# Mutating a minibinder against a bacterial O-methyltransferase

The target was a bacterial ubiquinone biosynthesis O-methyltransferase.

Target sequence: MRDNVVNSRMSSRTAAGDDPGDRFERLYTEAERGAAVVPWDRDTPHSLLAEWTDRTRPDAAGRRALVVGCGFGRDAEHLARLGFATVAFDISPTAVRTARRRHAGSPVRYETADLLDPPGAWLDGFDLVLESMNVQALPAGTRARAIPAVGRLVAPGGTLLVIAAGRRDDEEVEGPPWPLTRAELDAFAAGPLTPARTEEIVAPDGGLRWRAEFRRPA

Starting binder: MEVIEVLEEAAKDLSEETGVPYKRAYYFLRNNFLYPLGIDDAEELKEILEKAREKSPNLYELLYGKR

Predicted starting complex, target first:
Amino acid sequence: MRDNVVNSRMSSRTAAGDDPGDRFERLYTEAERGAAVVPWDRDTPHSLLAEWTDRTRPDAAGRRALVVGCGFGRDAEHLARLGFATVAFDISPTAVRTARRRHAGSPVRYETADLLDPPGAWLDGFDLVLESMNVQALPAGTRARAIPAVGRLVAPGGTLLVIAAGRRDDEEVEGPPWPLTRAELDAFAAGPLTPARTEEIVAPDGGLRWRAEFRRPA
Amino acid sequence: MEVIEVLEEAAKDLSEETGVPYKRAYYFLRNNFLYPLGIDDAEELKEILEKAREKSPNLYELLYGKR
């Protein structure tokens, strides 16, 4: 799950009970104390990422990857093992601290950062950007801002890979998280990105998942 | 046993234990466990859900609040 913690000066826009970052930071804090299990905690990459990298065999040499909302680092470690110079961030400082501890010696750079206010050096900066299962945790207004923010991290000639839960337009879901509609998925193509491949993948329970590639022209 | 059956059984248990409607319990488990984990194996999912129920009996409330 995505951690999108807004600092206290921003709380007037995000009520404390509605802020996904606060809820995830509480979860990660309880987990650090041994009082909770993080549902998505696993050492191996997400299966849809693993399959994509096995099939496409992306050329990692001399290329930079960014993992959005990295949690404890499972996907970031996978990309680094493939040879990408990998940066991974989460808004939760507890998640970042945990990832660094679990992966001591890893070449991944783990950073605490806010997708909606990223370091300027990251803009247009990455040959591969992974958005996996994070945007779906955001309410509609914040989501509408987050989607283009992800796209701004992609370097000229780069790729955005999106992995998300999906829903049909007529499916009502009481989130969070709220699976993405096709329209929300397509919104990643705003700005300089164009869709390159869009996959509707049946999940093991029969539900819907998206895996989509977007390219930025050189 | 299939992944959907594992989810349905766990959702029934969660709904009975917490009082939340079955559909909400189902989507809670699917969207916080199955989909973010990215696993296809029903036995592995079952073990993860059973461990979570034992170690984190208040996980729904922690993530979604008491209501």
């Amino acid at each position: 799950m995505r951690d999108n913690v807004v600092n206290s000066r921003m709380s007037s826009r995000t009520a404390a009970g509605d802020d996904p970052g606060d809820r995830f930071e509480r979860l990660y804090t309880e987990a650090e104390r041994g009082a909770a299990v993080v549902p998505w905690d696993r050492d191996t990459p997400h299966s849809l990422l693993a399959e994509w990298t096995d099939r496409t065999r992306p050329d990692a040499a001399g290329r930079r990857a960014l993992v959005v909302g990295c949690g404890f680092g499972r996907d970031a470690e996978h990309l680094a093992r493939l040879g990408f110079a990998t940066v991974a961030f989460d808004i939760s400082p507890t998640a970042v601290r945990t990832a660094r501890r679990r992966h001591a010696g890893s070449p991944v750079r783990y950073e605490t950062a806010d997708l909606l206010d990223p370091p300027g050096a990251w803009l247009d900066g990455f040959d591969l950007v992974l958005e996996s299962m994070n945007v779906q945790a955001l309410p509609a207004g914040t989501r509408a801002r987050a989607i283009p923010a992800v796209g701004r991290l992609v370097a000229p000639g780069g790729t955005l890979l999106v992995i998300a839960a999906g829903r049909r337009d007529d499916e009502e879901v009481e989130g969070p998280p709220w699976p993405l509609t096709r329209a929300e998925l397509d919104a990643f193509a705003a700005g300089p990105l164009t869709p390159a491949r869009t996959e509707e993948i049946v999940a093991p329970d029969g539900g819907l998942r998206w895996r989509a590639e977007f390219r930025r022209p050189a | 046993m299939e992944v959907i059956e594992v989810l349905e059984e766990a959702a029934k248990d969660l709904s009975e234990e917490t009082g939340v409607p079955y559909k909400r319990a189902y989507y809670f488990l699917r969207n916080n466990f199955l989909y973010p984990l990215g696993i296809d194996d029903a036995e592995e999912l079952k073990e993860i859900l059973e461990k979570a129920r034992e170690k984190s009996p208040n996980l729904y409330e922690l993530l979604y609040g008491k209501r």

All structures and binding effects were computed, not measured, and could be mistaken.

## Step 1: L37Y+G38N

In the loop after binder helix 2, L37 lay against target W40 and R42, while G38 hydrogen-bonded to target S47. With L37Y+G38N introduced, predicted binding weakened greatly. The tyrosine bonded to the target's backbone, and the asparagine traded S47 for target R209. Losing glycine's flexibility may have distorted the loop. The starting design remained the running best.

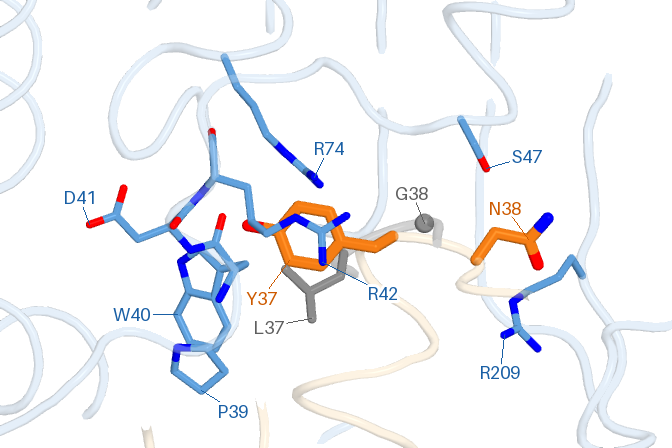
L37Y+G38N, with old side chains gray, new ones orange, and target residues including W40, R42, S47 and R209 blue. Throughout, dashed lines are the polar contacts of just the one model drawn; a bond that most other predictions lack is treated as absent in the text.

## Step 2: E17K+Y35E

Binder E17, in helix 1, had no lasting target contact; loop residue Y35 touched target H46, A165, A203 and D205. E17K+Y35E tightened the binder's predicted grip. K17 stayed unengaged, while E35 formed a salt bridge with target R209. That pairing plausibly outweighed repulsion from target D205, although neither mutation was tested alone. Both entered the running best.

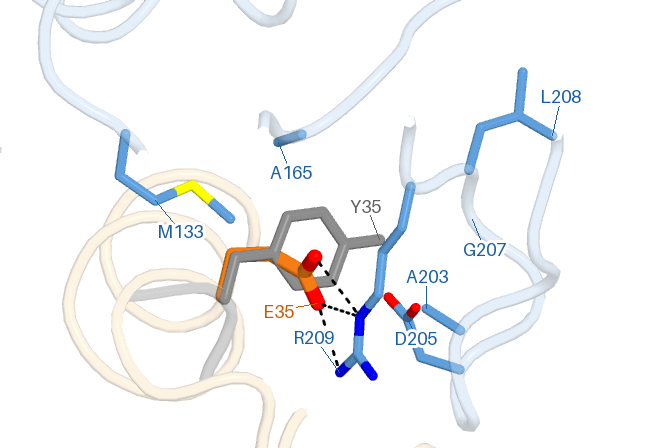
Y35E beside target A165, D205 and R209.

## Step 3: R30D+L37M

R30, in binder helix 2, formed a salt bridge with target D205, and L37 nestled against target W40, R42 and R74. Predicted binding after R30D+L37M was sharply reduced. The binder could not be placed reliably, leaving its contacts unknown. Aspartate might have repelled D205, but methionine's share could not be separated. Neither was kept.

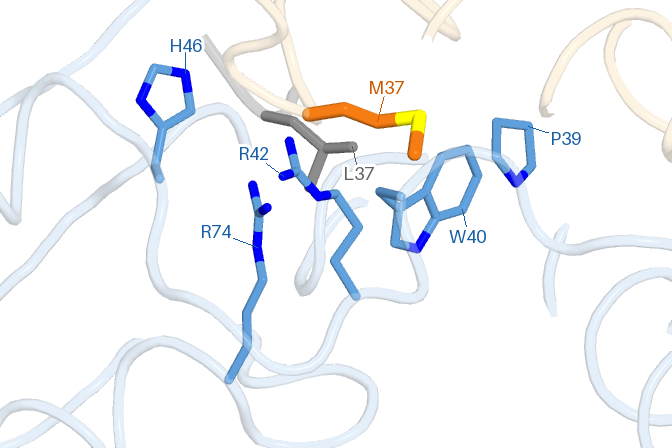
L37M with target W40, R42 and R74.

## Step 4: E35D

Binder E35 paired with target R209 and touched target A165. In the model, E35D appeared to leave the binder worse at binding. Both contacts survived, but binder P36 lost its packing with target W40, and binder L37 its contacts with target S47 and R74. The shorter acid perhaps pulled the loop out of position to reach its partner. Glutamate stayed.

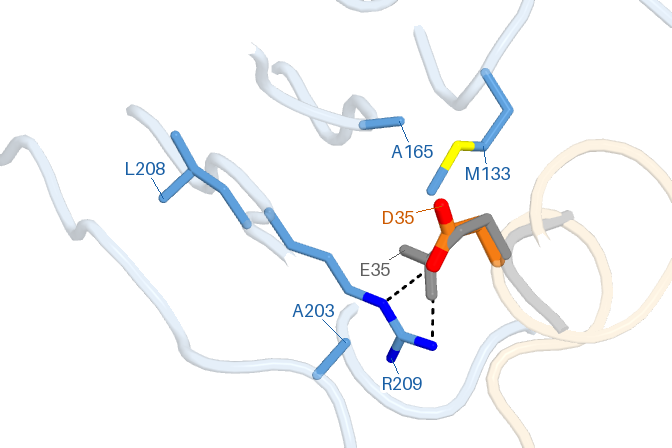
E35D near target A165 and R209.

## Step 5: L37Y

Binder L37 sat among target W40, R42 and R74. For L37Y alone, the predicted verdict was unfavorable. Tyrosine added hydrogen bonds to the backbone of target P39 and D41 but no longer touched R74. The bulky ring probably fitted less well than leucine, which was retained.

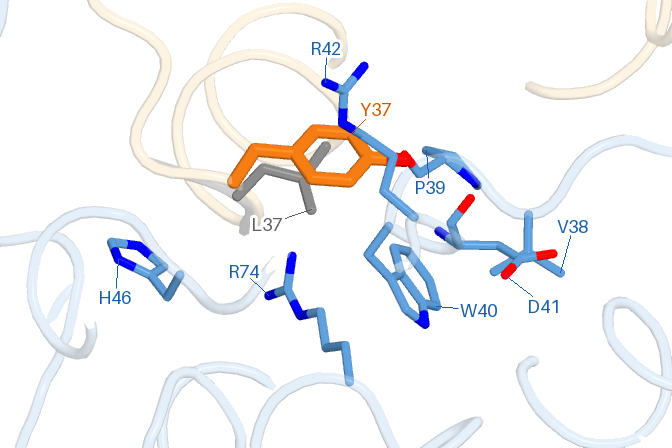
L37Y among target P39, W40, D41, R42 and R74.

## Step 6: R67G

R67, the binder's last residue, made no persistent target contact. The R67G variant, modelled with the target, seemed to bind about as well as the running best. Glycine found no partner either, suggesting that the terminus contributed little. The mutation was not carried forward.

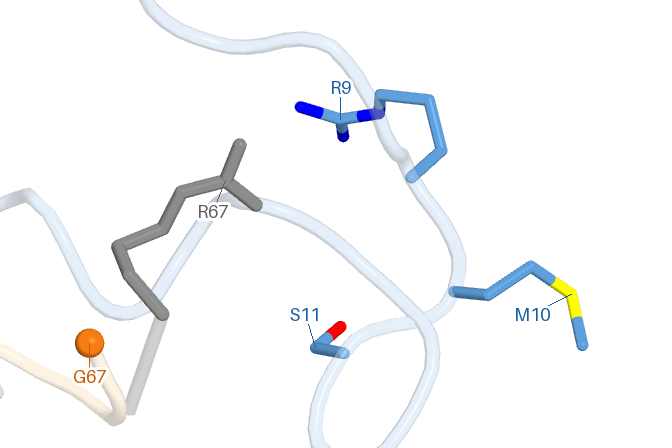
R67G with target R9, M10 and S11.

## Step 7: I4M

I4, in binder helix 1, rested against target D205. With I4M introduced, predicted binding stayed about the same. Methionine touched the same residue, so one nonpolar side chain apparently stood in for another. The running best kept isoleucine.

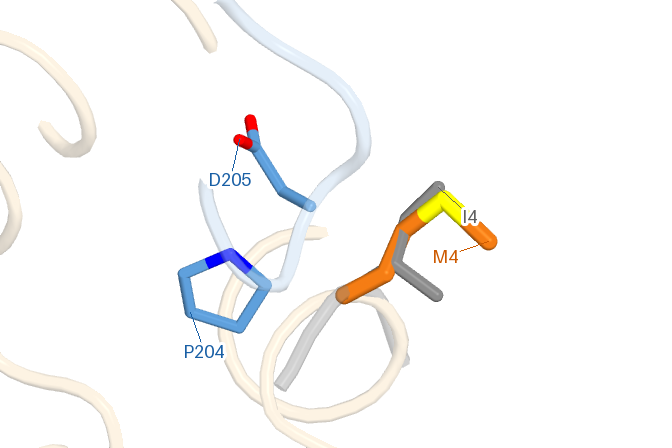
I4M beside target P204 and D205.

## Step 8: L7N

Binder L7, one helical turn along, also touched target D205. L7N loosened the predicted grip considerably. No dependable arrangement emerged, so contacts could not explain the loss. Asparagine is polar and forms helices less readily than leucine, and may have unsettled helix 1. It was dropped.

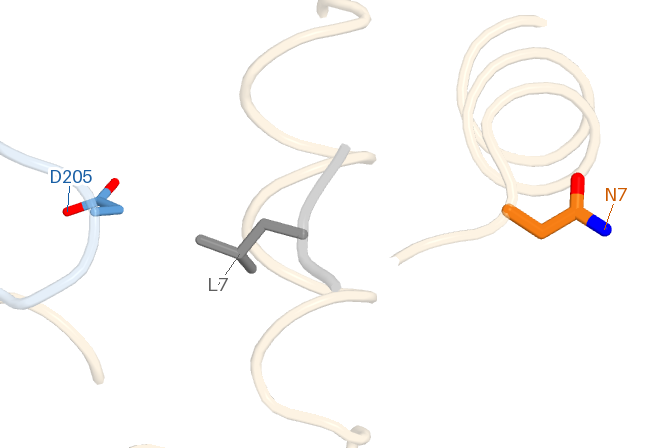
L7N, overlaid on the earlier design's pose, with target D205.

## Step 9: L7E+E35A

Binder L7 lay against target D205, and binder E35 paired with target R209. Computed binding after L7E+E35A was greatly reduced. E7 brought a negative charge close to D205, while A35 touched target M133 but could not form the salt bridge. Either change could have been costly, and both were discarded.

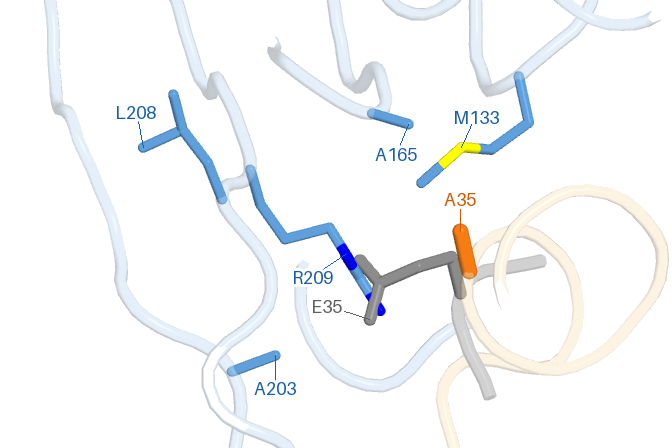
E35A near target M133, A165 and R209.

## Step 10: Y27H

Y27, in binder helix 2, hydrogen-bonded to target E171 and touched target V173. In the model, Y27H appeared to leave the binder better at binding. Histidine kept V173, met target P177 and P179, and bonded to the backbone of P177. The smaller polar ring seemingly suited this proline-rich loop. Y27H joined the running best.

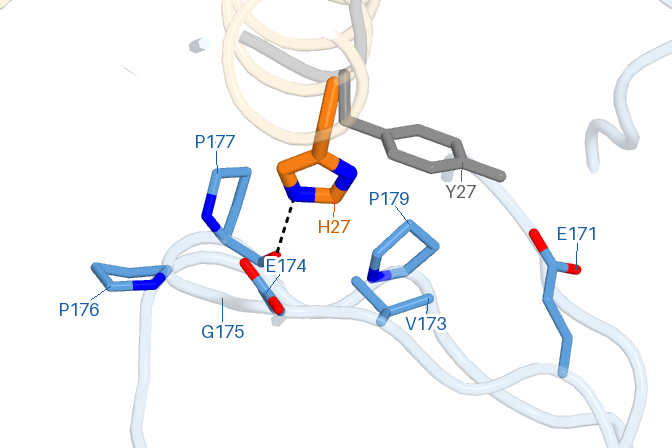
Y27H with target E171, V173, P177 and P179.

## Step 11: N31M

N31, also in binder helix 2, touched only target P177. For N31M, the predicted verdict was favorable. Methionine kept that contact and reached target Q136, A165 and P179. Its longer, flexible side chain probably filled a largely nonpolar space better than asparagine had. N31M was added to the running best.

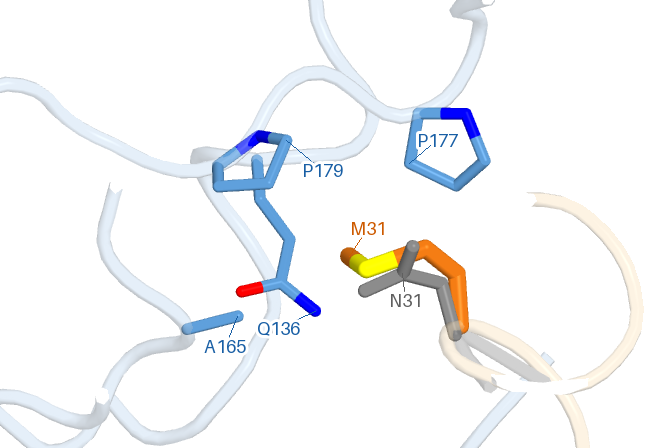
N31M among target Q136, A165, P177 and P179.

## Step 12: Y26F

Y26, in binder helix 2, hydrogen-bonded to target D205. Modelled in complex, the Y26F variant seemed much the same as a binder. Lacking the hydroxyl, phenylalanine only grazed D205, but binder R30 regained a salt bridge to it that had disappeared with N31M, perhaps compensating. Tyrosine was retained.

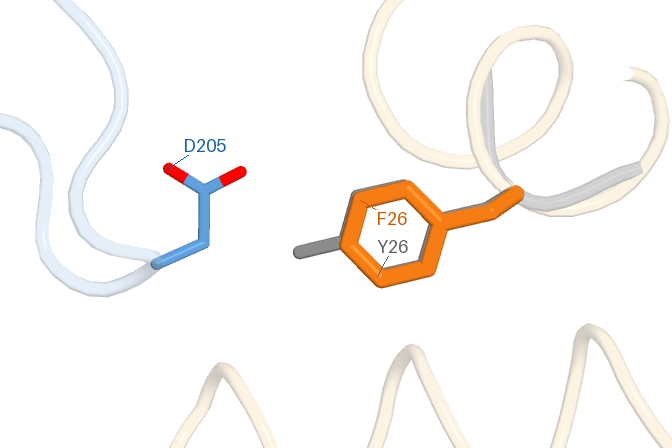
Y26F beside target D205.

## Step 13: E44Y

E44, in binder helix 3, lay against target R42 in a salt bridge. With E44Y introduced, predicted binding hardly moved. Tyrosine preserved the packing and hydrogen-bonded to R42, apparently an even exchange. The running best was unchanged.

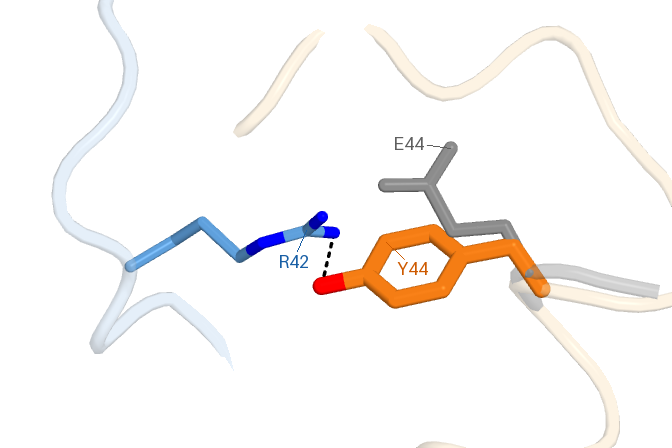
E44Y beside target R42.

## Step 14: K66F

K66, in the binder's tail, had no regular partner on the target. K66F left the predicted grip about as it was. Phenylalanine also made no lasting contact, presumably because no target surface lay within reach. It was not adopted.

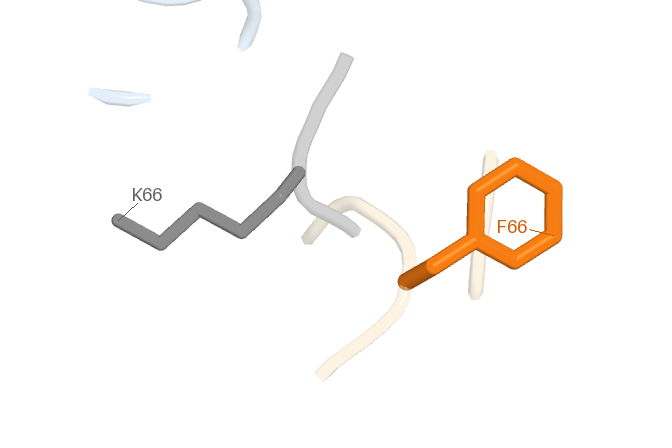
K66F, with the old binder overlaid on the new pose and no target residue near enough to draw.

## Step 15: K51E

K51, in binder helix 3, leaned on target V37. Predicted binding after K51E was essentially unchanged. Glutamate made the same contact, which probably depended on the side chain's carbon atoms more than its charge. Lysine stayed.

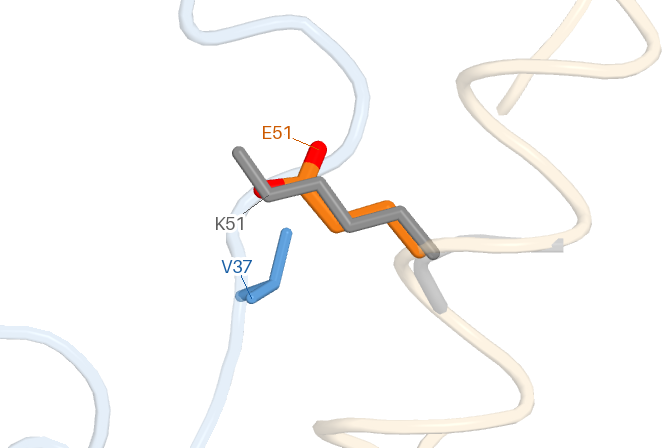
K51E beside target V37.

## The final design and what the target favored

The overall best carried E17K+Y27H+N31M+Y35E. It was predicted to bind far better than the starting design, with a confidently modelled interface.

Final binder: MEVIEVLEEAAKDLSEKTGVPYKRAYHFLRMNFLEPLGIDDAEELKEILEKAREKSPNLYELLYGKR

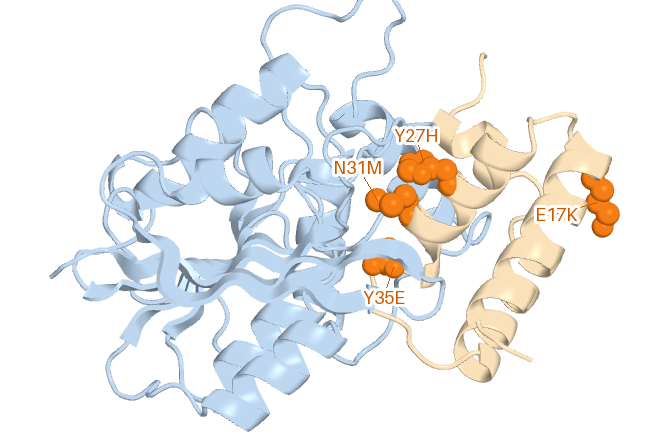
The final complex, with the target pale blue, the binder pale orange and the mutated side chains as orange spheres.

The predictions favored histidine at binder position 27 and methionine at 31: a compact polar ring and a long nonpolar side chain against the target loop around P177 and P179. At binder position 35 they favored glutamate facing target R209. Reach seemed to matter as well as charge, since aspartate fared worse despite keeping the salt bridge.

They also favored keeping leucine at binder position 37, against target W40, R42 and R74, and at position 7, beside target D205. Tyrosine at 37 and asparagine at 7 were each disfavored alone. Acids at binder positions 7 or 30, near target D205, and replacement of binder G38 looked risky, though these were tested only in pairs. Binder positions 4, 26, 44, 51, 66 and 67 tolerated the mutations tried, with no predicted gain.